# Substitutions in a minibinder against a bacterial DNA repair methyltransferase

The surface covered by this binder combined a strand, the proline-containing loop after it, and neighbouring helices bearing tyrosines, leucines and polar side chains. It belonged to a bacterial methylated-DNA--protein-cysteine methyltransferase, and the 90-residue minibinder met it with two helices.

Target sequence: MTDSYTFNTPIGFLTIREEEKKLTKLFWEANSVQTMKNELHSDFLYEVYTQVNEYLTGRRKQFDVPLKYQGTQFQQSVWQELQKIPYGETRSYQEIAAAIGNEKAVRAVGQANNKNPILLIIPCHRVIHKSGDISGFACGVEVKRYLLELEKGMRI

Starting binder sequence: SNKPSPAVQASVFEDVLEELAKKQGLSKKEVYDVRNMGFALLRKAAGAETIEELREVLKELMAKELKGEPEKFQANVREVMDMFLDRIAQ

Predicted starting complex, target first:
Amino acid sequence: MTDSYTFNTPIGFLTIREEEKKLTKLFWEANSVQTMKNELHSDFLYEVYTQVNEYLTGRRKQFDVPLKYQGTQFQQSVWQELQKIPYGETRSYQEIAAAIGNEKAVRAVGQANNKNPILLIIPCHRVIHKSGDISGFACGVEVKRYLLELEKGMRI
Amino acid sequence: SNKPSPAVQASVFEDVLEELAKKQGLSKKEVYDVRNMGFALLRKAAGAETIEELREVLKELMAKELKGEPEKFQANVREVMDMFLDRIAQ
Repeated sequence: MTDSYTFNTPIGFLTIREEEKKLTKLFWEANSVQTMKNELHSDFLYEVYTQVNEYLTGRRKQFDVPLKYQGTQFQQSVWQELQKIPYGETRSYQEIAAAIGNEKAVRAVGQANNKNPILLIIPCHRVIHKSGDISGFACGVEVKRYLLELEKGMRI
Repeated sequence: SNKPSPAVQASVFEDVLEELAKKQGLSKKEVYDVRNMGFALLRKAAGAETIEELREVLKELMAKELKGEPEKFQANVREVMDMFLDRIAQ
């Protein structure tokens, strides 16, 4: 059974999609107006929604959600490496390329990072340029800034 | 005065929503609906530079966005936003 749910968050509209009680997609709705019939019939998707909201409001640092996603062997190696980056830490694109054994593939790592099927849970936002520059993120600089600030625990 | 970052705003909003939900005995659906509207309002008000400007922009946005909604929902959104604005002004 496949189900989908779209909801409002501090960083815009997010859509979550499941297949047989595994999360297959978590992505940003680029256009904000969706008139989809949006009833939450899935206990699984309700749990995912709850964890995402807890994370985005600073109340959760780790996700407990079974995932199912597909990609090329290269993409999957990148996404697996991303999942090793702890909450509140960052890595450079070059460090990810080296970690997957292909230090020359920095540009390709960036492309795989931007094709991440399950945002937040596969933490592509934790990869930044070695200089500290956060540009080049598919969901925009403001979303990336929000997530990085959230993980630093910036409370004043 | 300067308003807090969007992440701090979201965290404070969730705190005051949780407080309101307990005080008023809001159902899960009522909490969901208020949260959904609240985050939409905060994003639309992102251009405000000070807390005082944010207060005025949110007042205008609520008047527009709540038009035609059930009375209880409107009251809950207005109350949670008042609590939020008071909290970030401290």

The binder's first helix lay against target Pro10, Thr57, Arg59, Tyr146 and Leu150. Its second helix ran from target Tyr49 and Asn53 to the stretch between Asn8 and Gly12. All structures and outcomes here came from a structure prediction model rather than from measurement, and real binding may differ. Each trial altered the best binder so far, called the incumbent, and was compared with it.

Trial 1. The substitutions p.Ala10Leu and p.Arg43Ile were made together. Binder Ala10 had rested on target Pro10, while Arg43 had hydrogen-bonded to target Asn8 and the Thr9 backbone and lain against Pro10 and Gly12. The modelled interface deteriorated sharply, and the variant could not be placed reliably. Crowding at Pro10 or lost hydrogen bonds could each have been responsible.

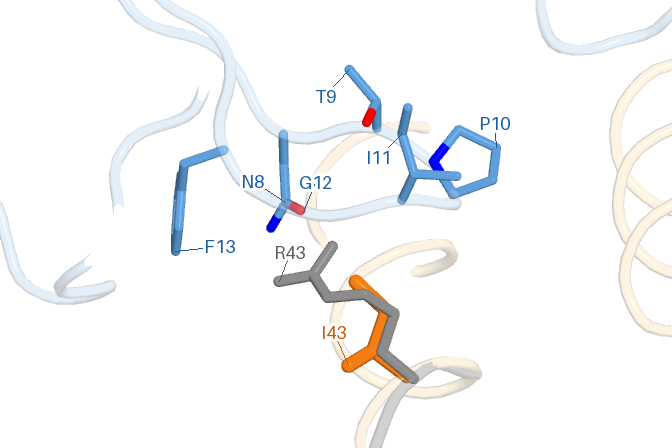
The p.Arg43Ile substitution, overlaid on the earlier design's pose, with the old side chain gray, the new one orange and target Asn8 to Phe13 blue. Only one of the repeated predictions is pictured each time, with dashes for its possible hydrogen bonds; the text counts only contacts that most of the models share.

Trial 2. This variant combined p.Ala7Ile with p.Arg35Lys. Binder Ala7 had touched target Tyr146 and Leu150, and Arg35 had hydrogen-bonded to target Tyr49 while leaning on Asn53. The pair was predicted to be severely damaging, with no dependable binding arrangement. Lysine keeps arginine's charge but lacks its reach and broad hydrogen-bonding group, which may have mattered, as may isoleucine's bulk.

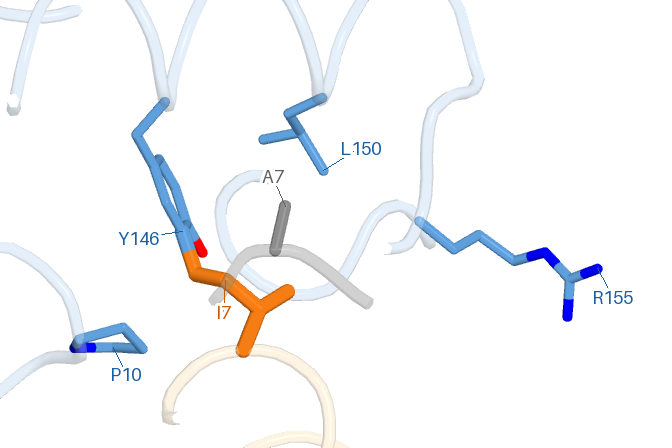
The p.Ala7Ile substitution beside target Pro10, Tyr146, Leu150 and Arg155.

Trial 3. On its own, p.Arg43Asn shortened the binder side chain that had bonded to target Asn8 and the Thr9 backbone and covered Pro10 and Gly12. The modelled interface improved, and this variant became the incumbent. Asn43 kept only the bond to the Thr9 backbone, while binder Ala7, Val8 and Ser11 gained contact with target Met154. A compact amide probably satisfied the loop while letting the first helix settle differently.

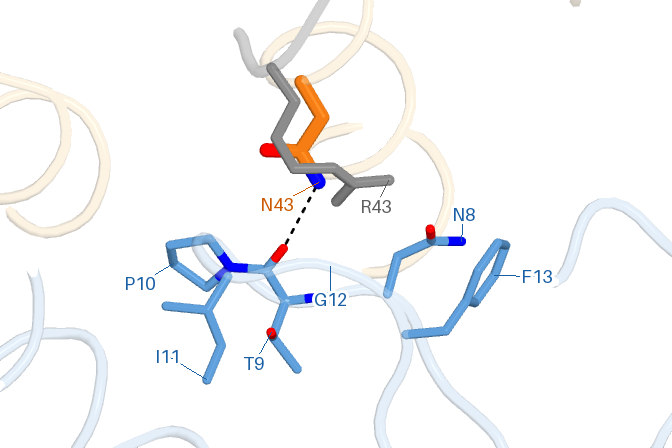
The p.Arg43Asn substitution against target Asn8 to Phe13.

Trial 4. With p.Ala10Trp, an indole ring replaced the binder methyl group that had sat on target Pro10. The predicted damage was large, and no trustworthy complex emerged. Because this substitution came alone, it suggested that the helix approached the target too closely here to accommodate a big side chain.

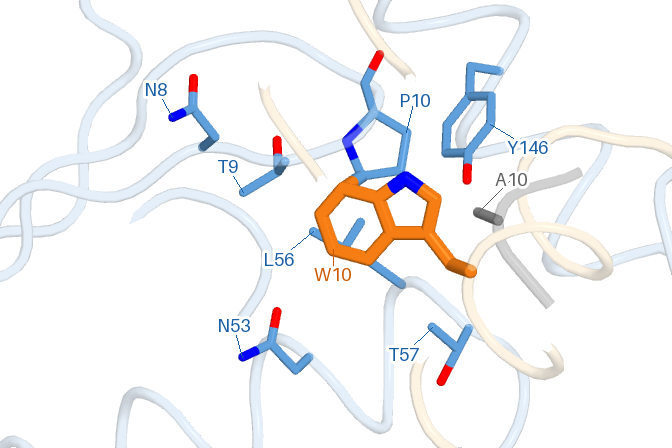
The p.Ala10Trp substitution among target Pro10, Leu56, Thr57 and Tyr146.

Trial 5. Next, p.Ser11Thr accompanied p.Asn36Leu. Binder Ser11 had hydrogen-bonded to target Arg59 and touched Met154, and Asn36 had bonded to both the backbone and side chain of target Asn8. The modelled interface deteriorated greatly, leaving the binder's position uncertain. Leucine's side chain cannot form hydrogen bonds, a plausible cause, although threonine's extra methyl group could also have interfered.

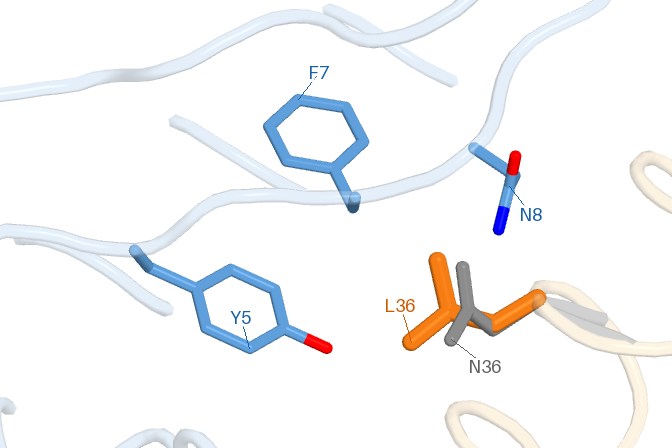
The p.Asn36Leu substitution, overlaid on the earlier pose, near target Tyr5, Phe7 and Asn8.

Trial 6. The substitution p.Asn43Ser put a hydroxyl in place of the binder amide that had bonded to the target Thr9 backbone. It was predicted to be damaging. Ser43 made no steady contact, although binder Tyr32 gained a hydrogen bond to target Tyr5, as did the Asn36 backbone to target Asn8. Serine was presumably too short to reach the loop, so polarity alone did not suffice.

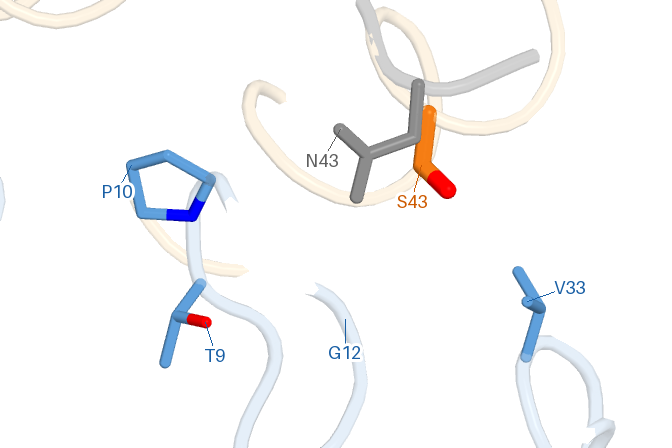
The p.Asn43Ser substitution with target Thr9, Pro10, Gly12 and Val33.

Trial 7. Adjacent residues changed in p.Phe39Val and p.Ala40Arg. Binder Phe39 had lain across target Asn8, Thr9 and Pro10, and Ala40 had touched Asn8. The result was a far poorer modelled interface, without a reliable placement. Valine probably could not cover the surface that the ring had, but a long, charged neighbour may have contributed.

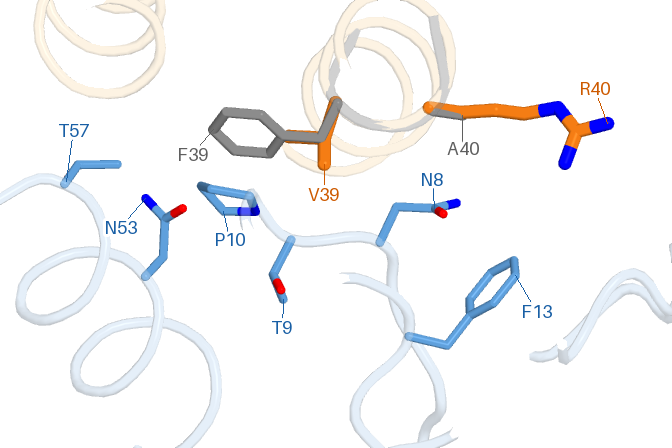
The p.Phe39Val and p.Ala40Arg substitutions, overlaid on the earlier pose, near target Asn8, Thr9, Pro10 and Phe13.

Trial 8. In the first helix, p.Val8Thr was paired with p.Ala10His. Binder Val8 had contacted target Met154, and Ala10 had contacted target Pro10. Together they were predicted to be highly damaging, and the model found no convincing fit. Bulk at position 10 was again a likely cause, though the added polarity at position 8 was not tested separately.

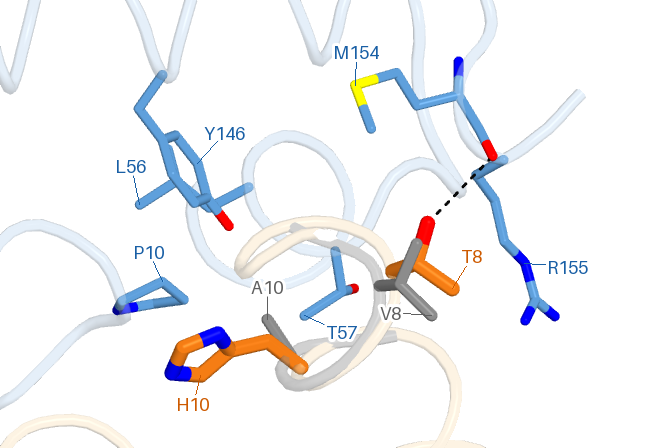
The p.Val8Thr and p.Ala10His substitutions with target Pro10, Thr57, Tyr146 and Met154.

Trial 9. The second helix received p.Arg35Pro and p.Ala40Tyr. Binder Arg35 had bonded to target Tyr49 and rested on Asn53, while Ala40 had met target Asn8. The modelled interface deteriorated markedly. Pro35 only grazed Tyr49, Tyr40 lay against Asn8, and binder Asn36 lost its packing there. Proline removed a hydrogen-bonding side chain and may have distorted the helix, but the tyrosine's share remained unknown.

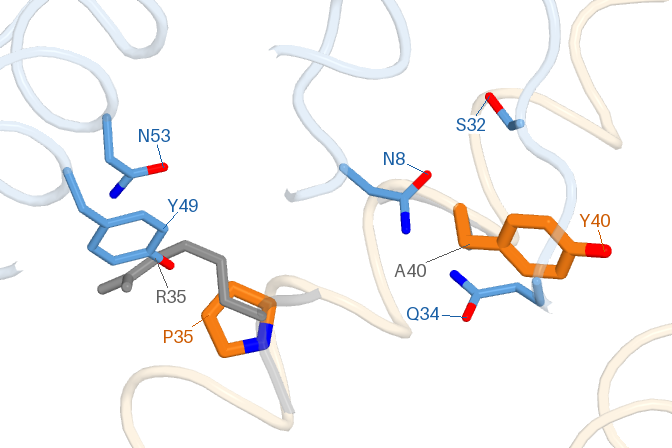
The p.Arg35Pro and p.Ala40Tyr substitutions near target Asn8, Tyr49 and Asn53.

Trial 10. Two aromatic residues were replaced through p.Tyr32Trp and p.Phe39Leu. Binder Tyr32 had nestled against target Leu40, Tyr46 and Tyr49, and Phe39 had covered target Asn8 to Pro10. Heavy damage was predicted, and the binder had no well-defined seat. Both sites stayed hydrophobic, so shape seemed the likelier problem, whether from the larger indole or the missing phenyl ring.

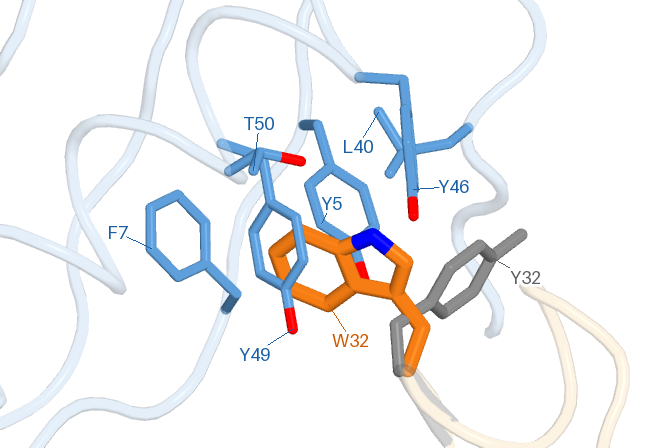
The p.Tyr32Trp substitution, overlaid on the earlier pose, among target Tyr5, Leu40, Tyr46 and Tyr49.

Trial 11. The substitutions p.Ala7Val and p.Ala40Leu enlarged two alanines. Binder Ala7 had touched target Tyr146 and Met154, and Ala40 had touched target Asn8. The combination was predicted to be advantageous and was carried forward as the incumbent. Val7 met target Tyr146 and Leu150, binder Leu40 rested on Asn8, and the Asn36 backbone gained a hydrogen bond to Asn8, while binder Val8 left Met154. Modestly larger hydrophobic groups may have filled spare room, though neither could be credited alone.

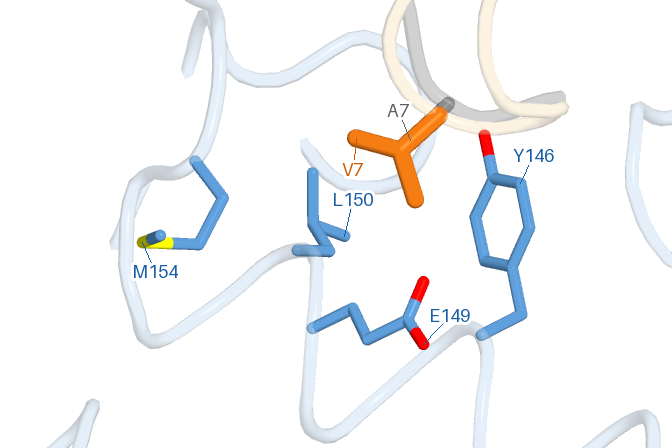
The p.Ala7Val substitution beside target Tyr146, Glu149, Leu150 and Met154.

Trial 12. Here p.Lys28Met joined p.Tyr32Val. Binder Lys28 had leaned on target Tyr46, while Tyr32 had contacted target Leu40, Tyr46 and Tyr49 and bonded to that leucine's backbone. The pair was predicted to be tolerated, with no clear change, so the incumbent stayed. Met28 still touched Tyr46, Val32 retained only Tyr49, and binder Leu40 lost contact with target Asn8. The tyrosine's wider contacts were apparently dispensable, unless methionine compensated for them.

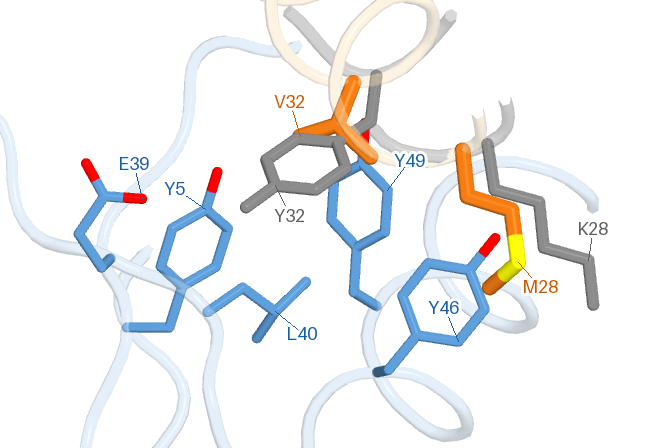
The p.Lys28Met and p.Tyr32Val substitutions with target Leu40, Tyr46 and Tyr49.

Trial 13. With p.Phe39Met, a flexible chain replaced the binder ring that had spanned target Asn8, Thr9 and Pro10. The modelled interface deteriorated substantially. Met39 nevertheless touched the same residues; binder Tyr32 gained packing and a hydrogen bond with target Tyr5, and binder Leu40 left Asn8. These contacts did not readily explain so large a loss, but a flat, rigid ring may have fitted more closely.

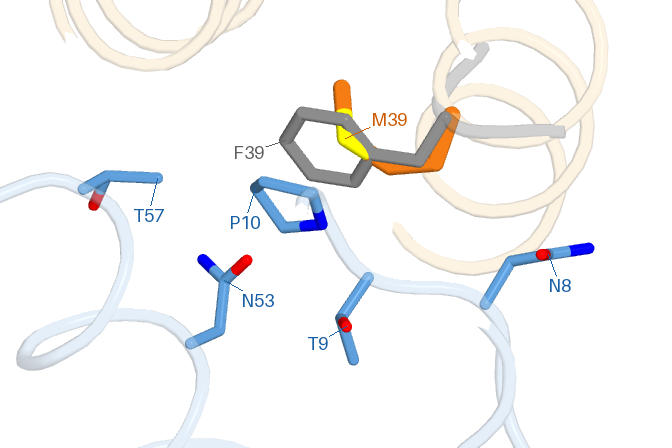
The p.Phe39Met substitution near target Asn8, Thr9, Pro10, Asn53 and Thr57.

Trial 14. At the same site, p.Phe39Thr exchanged the ring over target Asn8 to Pro10 for a small polar group. This was predicted to be strongly damaging. Thr39 reached Asn8 and Thr9 but not Pro10. Hydrogen bonds from binder Arg35 to target Asn53 and from binder Asn36 to the Asn8 backbone disappeared, although binder Tyr32 gained contact with target Tyr5. The ring may therefore have helped to position its polar neighbours.

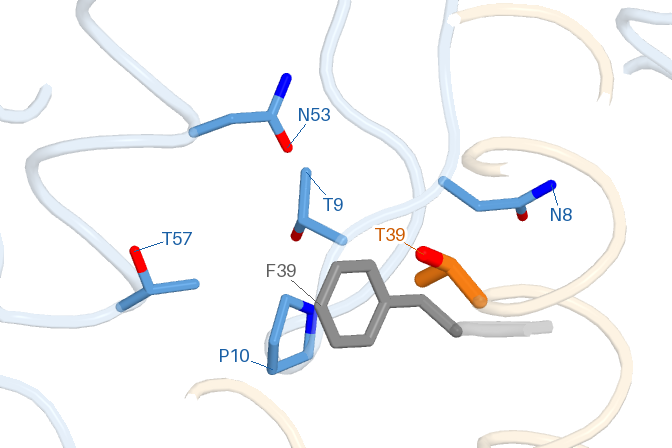
The p.Phe39Thr substitution with target Asn8, Thr9, Pro10, Asn53 and Thr57.

Trial 15. The substitution p.Asp33Tyr replaced a binder carboxylate that had only brushed target Met36. The modelled interface deteriorated severely, and no credible docking remained. So faint an original contact offered little explanation; the ring may have crowded the target, or aspartate may have supported the binder's own structure.

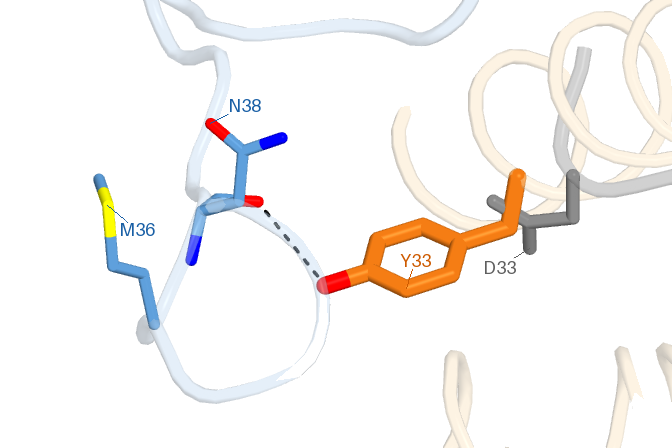
The p.Asp33Tyr substitution beside target Met36 and Asn38.

The best design overall was that of trial 11, carrying p.Ala7Val, p.Ala40Leu and p.Arg43Asn. Its interface was predicted with confidence and was far better than that of the starting binder.

Final binder sequence: SNKPSPVVQASVFEDVLEELAKKQGLSKKEVYDVRNMGFLLLNKAAGAETIEELREVLKELMAKELKGEPEKFQANVREVMDMFLDRIAQ

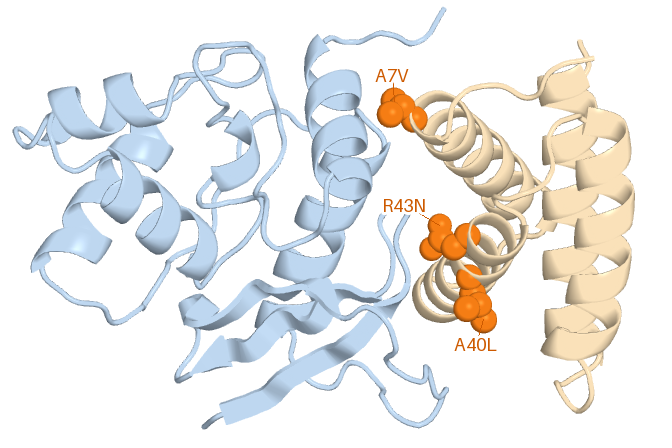
The whole final complex, with the target pale blue, the binder pale orange and side chains that differ from the start as orange spheres.

The predictions favored a binder that closely followed target Asn8, Thr9 and Pro10. That meant phenylalanine at binder position 39 to cover the stretch, a small alanine at 10 against the proline, and asparagine at 43 to reach the Thr9 backbone. Binder Asn36 bonded to target Tyr5 and Asn8, and Arg35 to target Tyr49 and Asn53, although both were changed only in pairs. Valine at 7 and leucine at 40 were favored together, while positions 28 and 32 accepted one joint change. Binder Glu14 bonded to target Asn53 and Asp15 formed a salt bridge with target Arg59, but neither was varied.

The predictions argued against bulk at binder position 10, losing the ring at 39, serine at 43 and tyrosine at 33. Less directly, they also disfavored replacing the hydrogen-bonding side chains at 35 and 36.